The target is a bacterial HpcH/HpaI aldolase/citrate lyase domain-containing protein.

Target sequence: MYELKARGSTHVNAVKDLLKSGKTIIGTAGSPHPEVTAVLADAGYDFLLFDTQHSPHYMKDLAPGIQATNGKKAAPFARVDSISSEQILFALDAGARGIIVPMVNTRAEAEYIVESCRYYPAGKRSNGGVRGEWGQGDDYQEYMDTVNRDLVIIPMIETNEAIGNIDDILSVDGIDVALIGPSDYSIELGVTLDYTSAEYEAGLDRLAEAAKRNNVVPGMYFIPPGMDPNWFVAKGFKMFTIPWATAATEGIQNTLNGINRD

Starting binder: GREELIAMLRAIQKGAREARKQGYDQEIVDALAELYNAVMRLYESGGSPEYEEAVEEAKAALQEAAENNGISLDEIDELMN

Backbone model:
Amino acid sequence: MYELKARGSTHVNAVKDLLKSGKTIIGTAGSPHPEVTAVLADAGYDFLLFDTQHSPHYMKDLAPGIQATNGKKAAPFARVDSISSEQILFALDAGARGIIVPMVNTRAEAEYIVESCRYYPAGKRSNGGVRGEWGQGDDYQEYMDTVNRDLVIIPMIETNEAIGNIDDILSVDGIDVALIGPSDYSIELGVTLDYTSAEYEAGLDRLAEAAKRNNVVPGMYFIPPGMDPNWFVAKGFKMFTIPWATAATEGIQNTLNGINRD
Amino acid sequence: GREELIAMLRAIQKGAREARKQGYDQEIVDALAELYNAVMRLYESGGSPEYEEAVEEAKAALQEAAENNGISLDEIDELMN
């Protein structure tokens, strides 16, 4: 069995170990400010997500944000805007160790994503040389094998077509997580924003069951405010993004309110 | 604050559910979902003012959707109550 002993018994992407263990994986948004990202990267999150948009500014800022995670606990993840090998390559070359791709509807699209993420023979990703973003030395083959093994690949399941093709998508070798956005998922289930409806719950159960039979982890982009996160964990959801700024604001307010100003 | 934003999110959720159940045009339900998403981003930011404009834009889009369908803002407010 291939094993990267150069890592000294630690995966370069610890999220891969968490996925295998069935532990709950919790990330948050990376900040556009690298110094804030650096603090978040050691705060206890398993990953920081850099969400790119239809804005050139987000793509050009991706590398500095990811670089601020170097040597820290949290793995840098990126969400690209579309199913695009160019955007995927750019995010990976910036050092992302996880890739989230929206609007994945078919097996062909899931295969295209995996091929875009992985080096030969596991894919068709263009080789730009060893850049050190994975903590490897200069052995080209060892670097490529590490990336192909440890990269986390995450299609978002956002449409009725994707739900109908769920086994086709999730059975593609290399898919690690099936991610929903609760708002978009509720819309596709015909129960817009009704997260307590029987229809929404059945949709969660269907996704969790499909993920389980394909050895994929189900996750969600946010936890609907006011709902118990452990309810979703009990249904088998194991990957979440939660907001850090809300927690920080509450912590500051609690500290300030605890000090007598009179 | 946080509780006010959660209350807004819950009101929008109720509005979307009631609009669907009462047979309102999908344009209304979709506009409520967009408003939810804008308020969600404001909530996730800890209330950062830079997200307030998107919320106001989503409110304006909901008003336009209501007008396109011959529905008053008072009717929308009742759905969210």
């Amino acid at each position: 069995m291939y094993e990267l002993k150069a890592r000294g018994s630690t995966h370069v992407n610890a999220v891969k170990d968490l996925l295998k263990s069935g532990k709950t994986i919790i990330g948050t948004a990376g900040s556009p400010h690298p110094e804030v990202t650096a603090v978040l990267a050691d705060a206890g999150y398993d990953f920081l997500l850099f969400d790119t948009q239809h804005s050139p500014h987000y793509m050009k800022d991706l590398a500095p944000g990811i670089q601020a995670t170097n040597g820290k606990k949290a793995a840098p993840f990126a969400r690209v805007d579309s199913i695009s090998s160019e955007q995927i390559l750019f995010a990976l070359d910036a050092g992302a160790r996880g890739i989230i791709v929206p609007m994945v509807n078919t097996r062909a699209e899931a295969e295209y994503i995996v091929e875009s993420c992985r080096y030969y023979p596991a894919g068709k990703r263009s080789n730009g040389g060893v850049r050190g973003e994975w903590g490897q030395g200069d052995d080209y083959q060892e670097y490529m094998d590490t990336v192909n093994r440890d990269l986390v690949i995450i299609p978002m399941i956002e449409t009725n077509e994707a739900i109908g093709n769920i086994d086709d998508i999730l059975s593609v070798d290399g898919i690690d997580v099936a991610l929903i956005g609760p708002s978009d998922y509720s819309i596709e289930l015909g129960v817009t924003l009704d997260y307590t409806s029987a229809e929404y719950e059945a949709g969660l159960d269907r996704l969790a069951e499909a993920a389980k039979r394909n050895n994929v982890v189900p996750g969600m982009y946010f936890i609907p405010p006011g709902m118990d996160p452990n309810w979703f964990v009990a249904k088998g959801f194991k990957m979440f993004t939660i907001p850090w700024a809300t927690a920080a604001t509450e912590g500051i307010q609690n500290t300030l309110n605890g000090i007598n100003r009179d | 604050g946080r509780e006010e934003l959660i209350a807004m999110l819950r009101a929008i959720q109720k509005g979307a559910r009631e609009a669907r159940k009462q047979g309102y045009d999908q344009e209304i339900v979709d506009a409520l979902a967009e408003l939810y998403n804008a308020v969600m981003r404001l909530y996730e930011s800890g209330g950062s003012p830079e997200y307030e404009e998107a919320v106001e834009e989503a409110k304006a889009a909901l008003q336009e959707a209501a007008e396109n369908n011959g529905i008053s803002l008072d009717e929308i407010d009742e759905l969210m109550n």

Nothing here is measured in a lab: every structure and every effect on binding is a computed prediction.

## Positions 9 and 41

Is there any binding benefit from L9F + R41K? Yes, a predicted benefit. On the binder's first helix, F9 rests against target P225 as leucine did, and an aromatic face may suit the proline ring better. Position 41, on the second helix, makes no lasting contact either way. Binder I6 also gains contact with target G226, and binder R17 a salt bridge to target D194. Neither swap is tested alone, and both carry forward in the new incumbent.

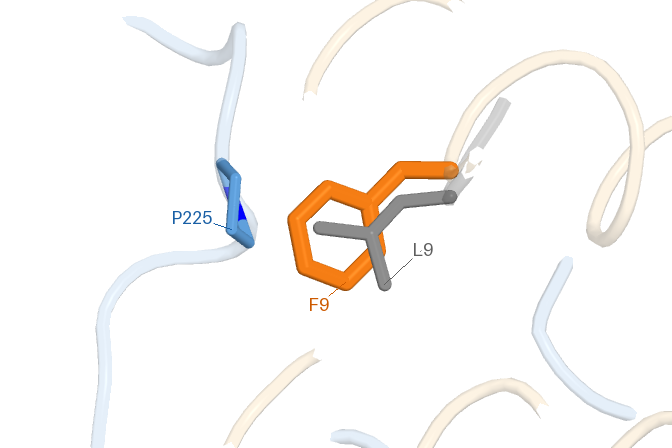
L9F beside target P225, with the old side chain gray, the new one orange and target residues blue. Throughout, dashed lines are the polar contacts of just the one model drawn; the text goes by what most predictions agree on, which may be fewer bonds.

## Positions 2 and 9

How does R2K + F9H change binding? It sharply erodes predicted binding, and no reliable bound structure emerges. The incumbent's R2 forms a salt bridge with target E250, while its F9 covers target P225. Lysine keeps the charge with less reach, and histidine is smaller and more polar than phenylalanine, so either could be responsible.

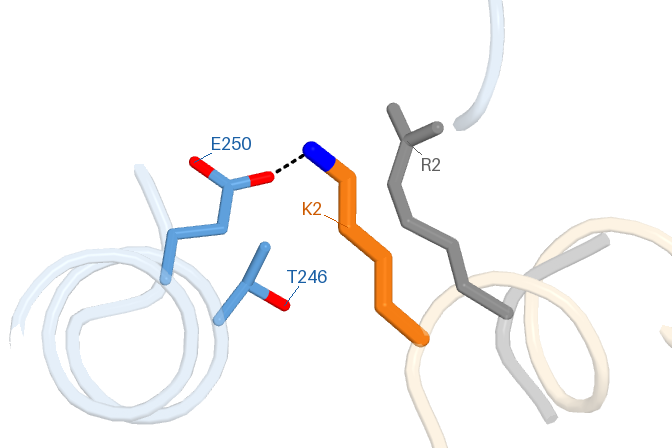
R2K with target T246 and E250.

## Positions 17 and 44

Should we expect R17Y + E44K to boost binding? No, expect a decline. Binder Y17 only grazes target D194, losing arginine's salt bridge. Binder K44 leaves target P243 and hydrogen-bonds to T241 and the backbone of Y221. Next door, binder Y43 gains target P243 but loses the hydrogen bond from its own backbone to T246. The new bonds apparently do not repay the losses.

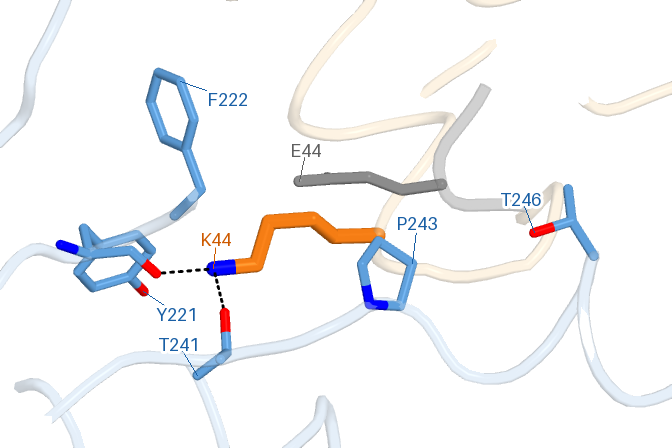
E44K among target Y221, F222, T241, P243 and T246.

## Positions 29 and 37

Does V29I + N37K bring any benefit? Yes, binding is predicted to improve. Both sit on the binder's second helix. I29 keeps valine's contact with target T192, while K37 trades a hydrogen bond to target S183 for a salt bridge to D184. Binder Y36 now touches S183 too. The charge pairing is a plausible cause, though the larger isoleucine may contribute. This design becomes the incumbent.

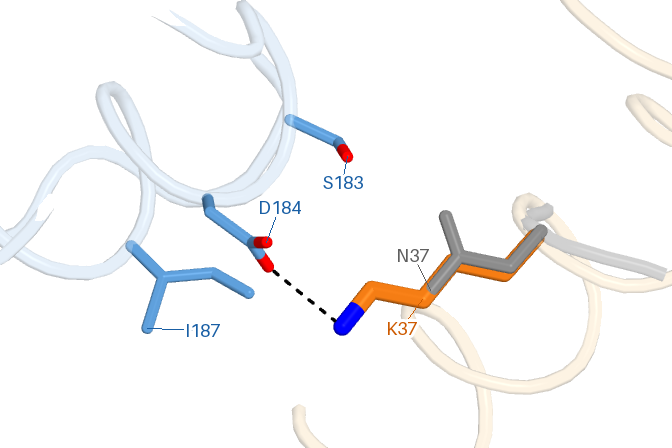
N37K near target S183, D184 and I187.

## Positions 13 and 59

What does Q13E + K59Y do to binding? It weakens predicted binding. Binder E13 still lies against target L193 and Y195 but loses the hydrogen bond to the L193 backbone, probably because glutamate lacks glutamine's amide donor. The binder's Y36 and Y43 also lose hydrogen bonds to target Y195 and T246. Position 59, on the third helix, stays clear of the target.

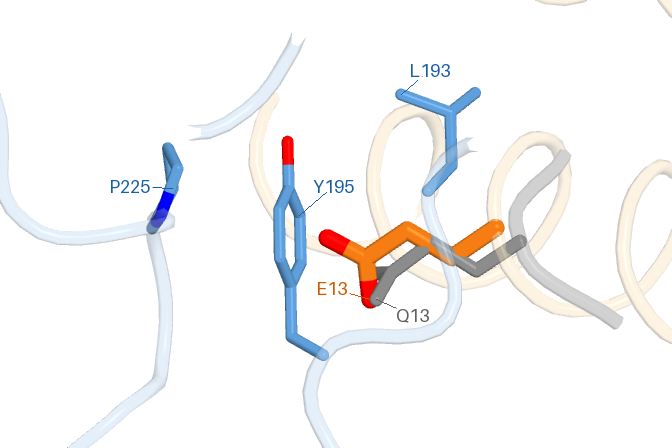
Q13E beside target L193, Y195 and P225.

## Positions 40 and 43

Is M40R + Y43K likely to help? No, expect a steep decline, with no trustworthy placement of the binder. In the incumbent, M40 contacts target F222 and P225, and Y43 contacts P225 and T246. Two positive charges probably fit this largely nonpolar patch poorly.

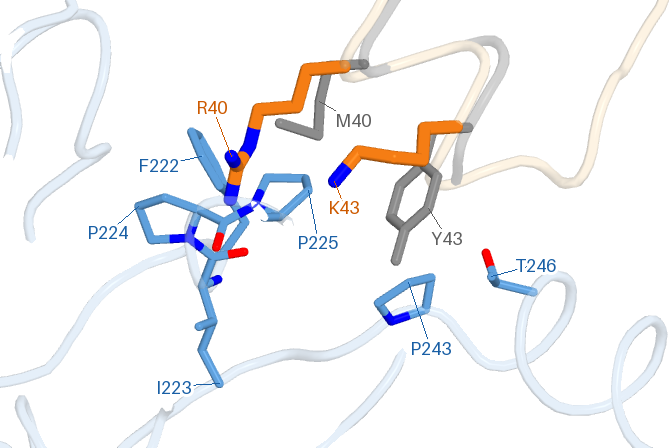
M40R + Y43K laid onto the incumbent's pose, near target F222, P225, P243 and T246.

## Positions 13 and 37

Is anything gained from Q13L + K37L? No, the pair is a large predicted liability. Binder L13 keeps target Y195 but loses both the packing and the backbone hydrogen bond with L193. Binder L37 merely brushes target S183, and the D184 salt bridge is gone. Contacts shift elsewhere too, with binder A16 and I29 leaving target L193 and T192. Leucine can supply neither polar link, which may let the binder slip.

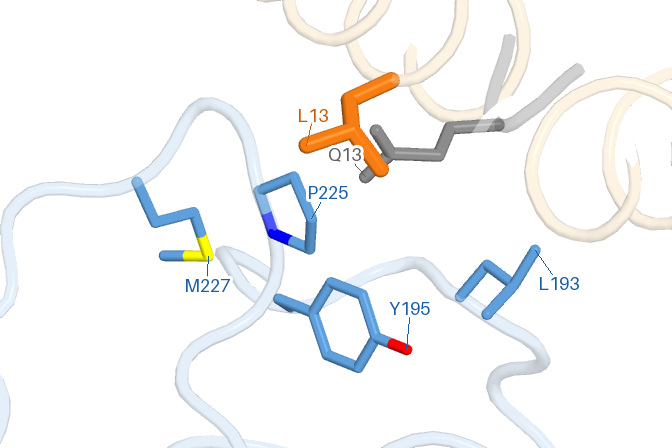
Q13L with target L193, Y195, P225 and M227.

## Positions 2 and 44

How does binding respond to R2Y + E44T? It is predicted to weaken. Binder Y2 settles on target T246, giving up the E250 salt bridge. The shorter T44 only skims target A29 and P243, where glutamate packed on P243. The hydrogen bonds from binder Y36 and Y43 also disappear, so the cost may be spread across the interface.

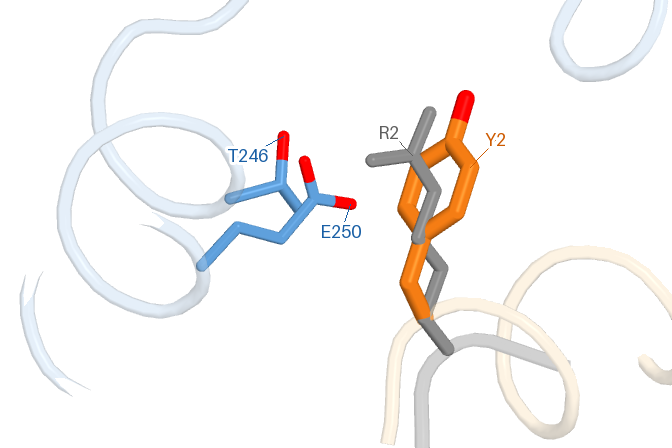
R2Y with target T246 and E250.

## Positions 9 and 36

Should we expect a boost from F9Y + Y36F? No, expect a large drop. Binder Y9 still meets target P225. The incumbent's Y36 touches target S183, L193, Y195 and F222 and hydrogen-bonds to Y195, whereas F36 touches only L193 and P225. Binder Y43 loses its hold on target P225 and its bond to T246. Removing one hydroxyl and adding another seems to unsettle the middle of the interface.

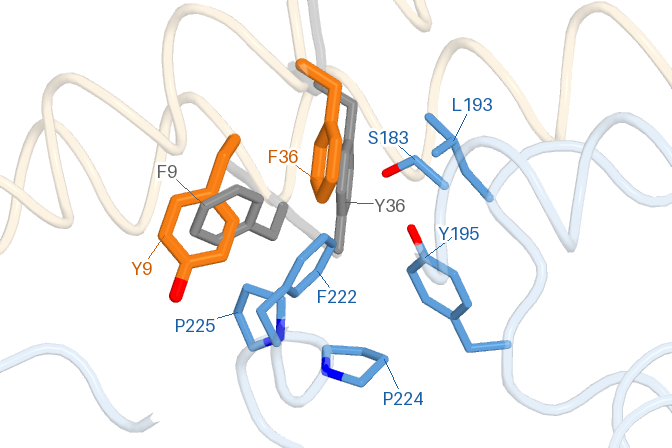
F9Y + Y36F among target S183, L193, Y195, F222 and P225.

## Positions 20 and 37

Is there any benefit from R20F + K37P? None: predicted binding falls sharply, and the binder finds no dependable position. The incumbent's R20 lies against target V191 and pairs with D194, while its K37 pairs with D184. Neither replacement can form a salt bridge, and proline may also distort the second helix.

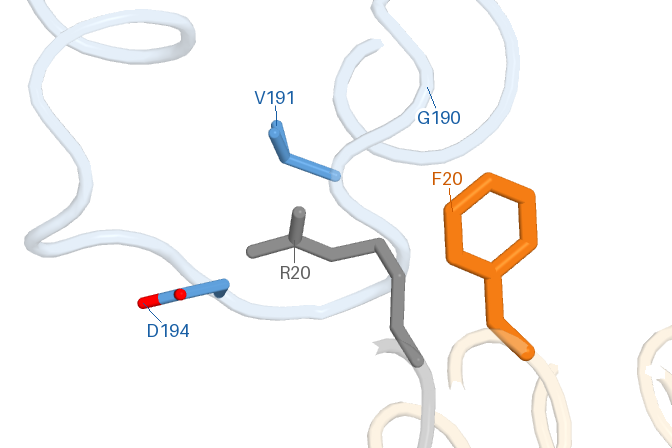
R20F near target G190, V191 and D194.

## Positions 2 and 46

What effect does R2A + G46L have? It erodes predicted binding. Binder A2 touches target T246 but cannot pair with E250. In the loop after the binder's second helix, G46 is barely in contact, whereas L46 packs against target W244 and A245. That added contact may not offset the lost salt bridge and the loss of binder Y43's backbone bond to T246.

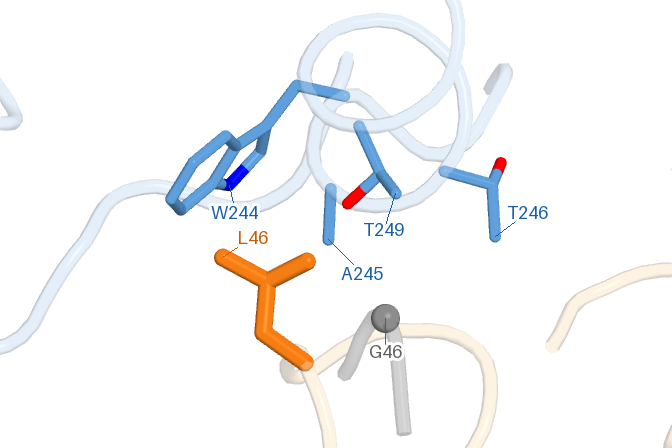
G46L beside target W244, A245, T246 and T249.

## Positions 9 and 36 again

Is a boost likely from F9M + Y36M? No, a large decline is predicted. Binder M9 keeps target P225, but M36 reaches only L193 and P225, without the hydrogen bond to Y195. Binder Y43 also comes off P225. Flexible methionines are probably poor substitutes for two rigid rings.

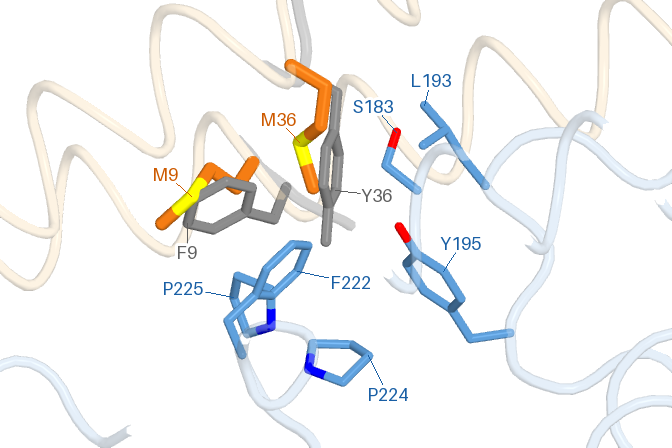
F9M + Y36M among target S183, L193, Y195, F222 and P225.

## Positions 10 and 36

Does R10Q + Y36F offer any advantage? No, it is a predicted liability. On the binder's first helix, Q10 loses arginine's faint touch on target G226. Binder F36 keeps target L193, Y195 and F222 this time but loses S183 and the hydrogen bond to Y195, and binder Y43 again leaves P225. This suggests that the hydroxyl matters, and the milder loss than with F9Y + Y36F hints that F9Y has its own cost.

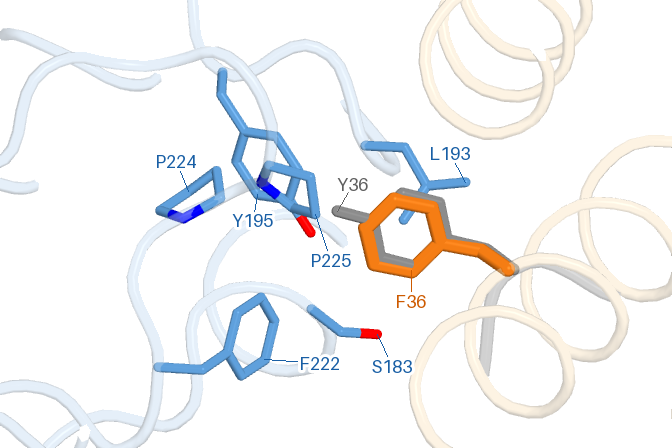
Y36F with target S183, L193, Y195, F222 and P225.

## Positions 20 and 46

How does R20H + G46A alter binding? It greatly weakens predicted binding. Binder H20 just grazes target G190, abandoning V191 and the D194 salt bridge, and binder Q13 loses target Y195. Binder A46 gains packing against target A245 and T246. The short, mostly neutral histidine is a likely culprit, though the loop may also need glycine's flexibility.

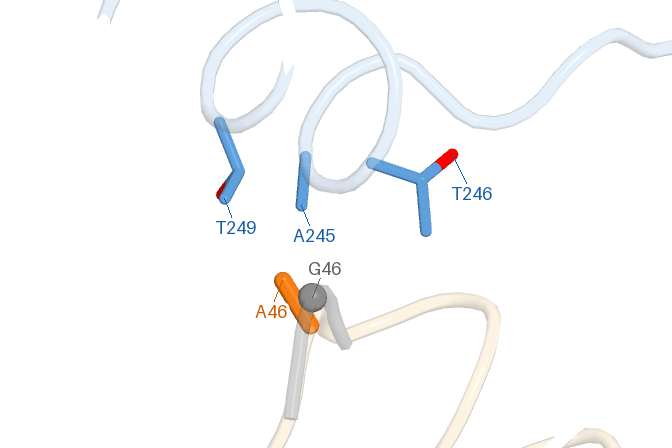
G46A beside target A245, T246 and T249.

## Positions 12 and 20

Should I12V + R20K be expected to strengthen binding? No, expect a marked decline. On the binder's first helix, V12 skims target L193 just as isoleucine does. K20 keeps the positive charge, yet hydrogen-bonds to the backbone of target G190 instead of engaging V191 and D194. Charge alone seems insufficient, and arginine's reach and broad tip may be needed, though I12V could share the blame.

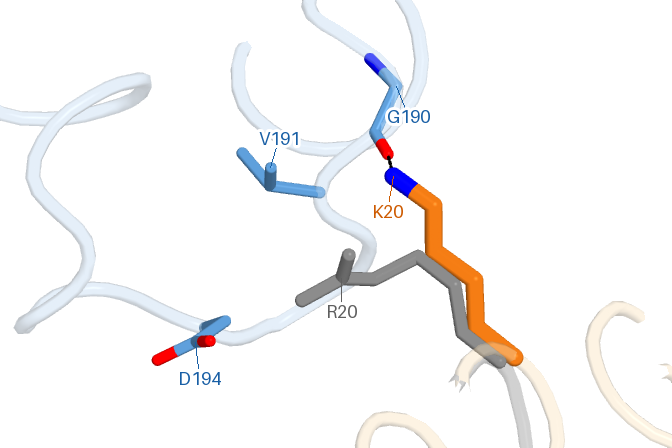
R20K near target G190, V191 and D194.

## Positions 29 and 40

Is there any gain from I29F + M40S? None, binding is predicted to suffer. Binder F29 stays on target T192, but the small S40 loses methionine's contacts with F222 and P225. The binder's Q13 and Y36 also lose their hydrogen bonds to target L193 and Y195. Either a gap at 40 or extra bulk at 29 could explain this.

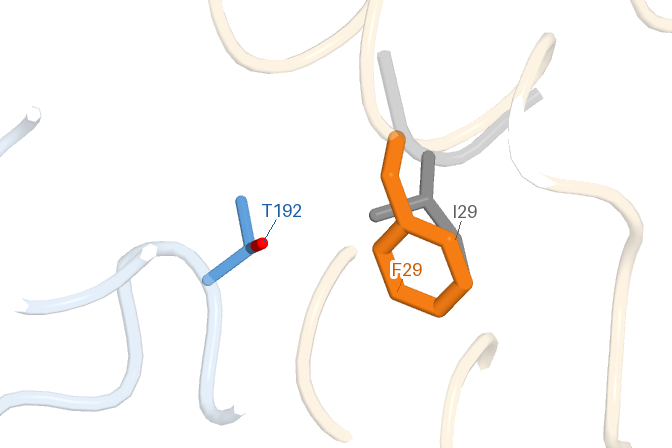
I29F against target T192.

## The resulting binder

The best design overall carries L9F + V29I + N37K + R41K. It is predicted to bind better than the starting binder, and its interface is modelled with confidence.

Final sequence: GREELIAMFRAIQKGAREARKQGYDQEIIDALAELYKAVMKLYESGGSPEYEEAVEEAKAALQEAAENNGISLDEIDELMN

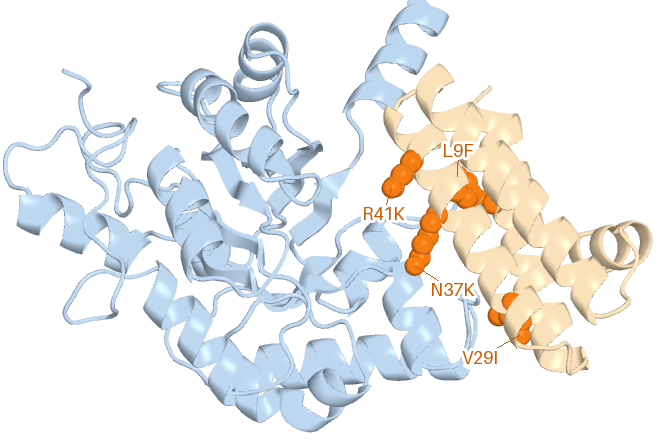
The final complex, with the target pale blue, the binder pale orange and the side chains that differ from the start as orange spheres.

## What this target wants

Because swaps come in pairs, each position's role is an inference. The predictions favor a largely nonpolar center, with binder F9, M40 and Y43 around target P225, M40 also reaching F222, and I29 against T192. Within it they favor two hydrogen-bonding side chains: binder Q13 for the backbone of target L193, and binder Y36 for target Y195.

Around that center they favor long, positive side chains facing the target's acids: binder R2 for E250, K37 for D184, and R20 for D194, with R17 alongside. Binder E44, against target P243, and the loop's G46 are best retained, since no design replacing them improves.

The predictions argue against putting charges or small residues into the nonpolar patch, removing the hydrogen-bonding groups at 13 and 36, and trading a salt bridge for extra packing. Even lysine for arginine, at 2 or 20, appears only in designs with much weaker predicted binding.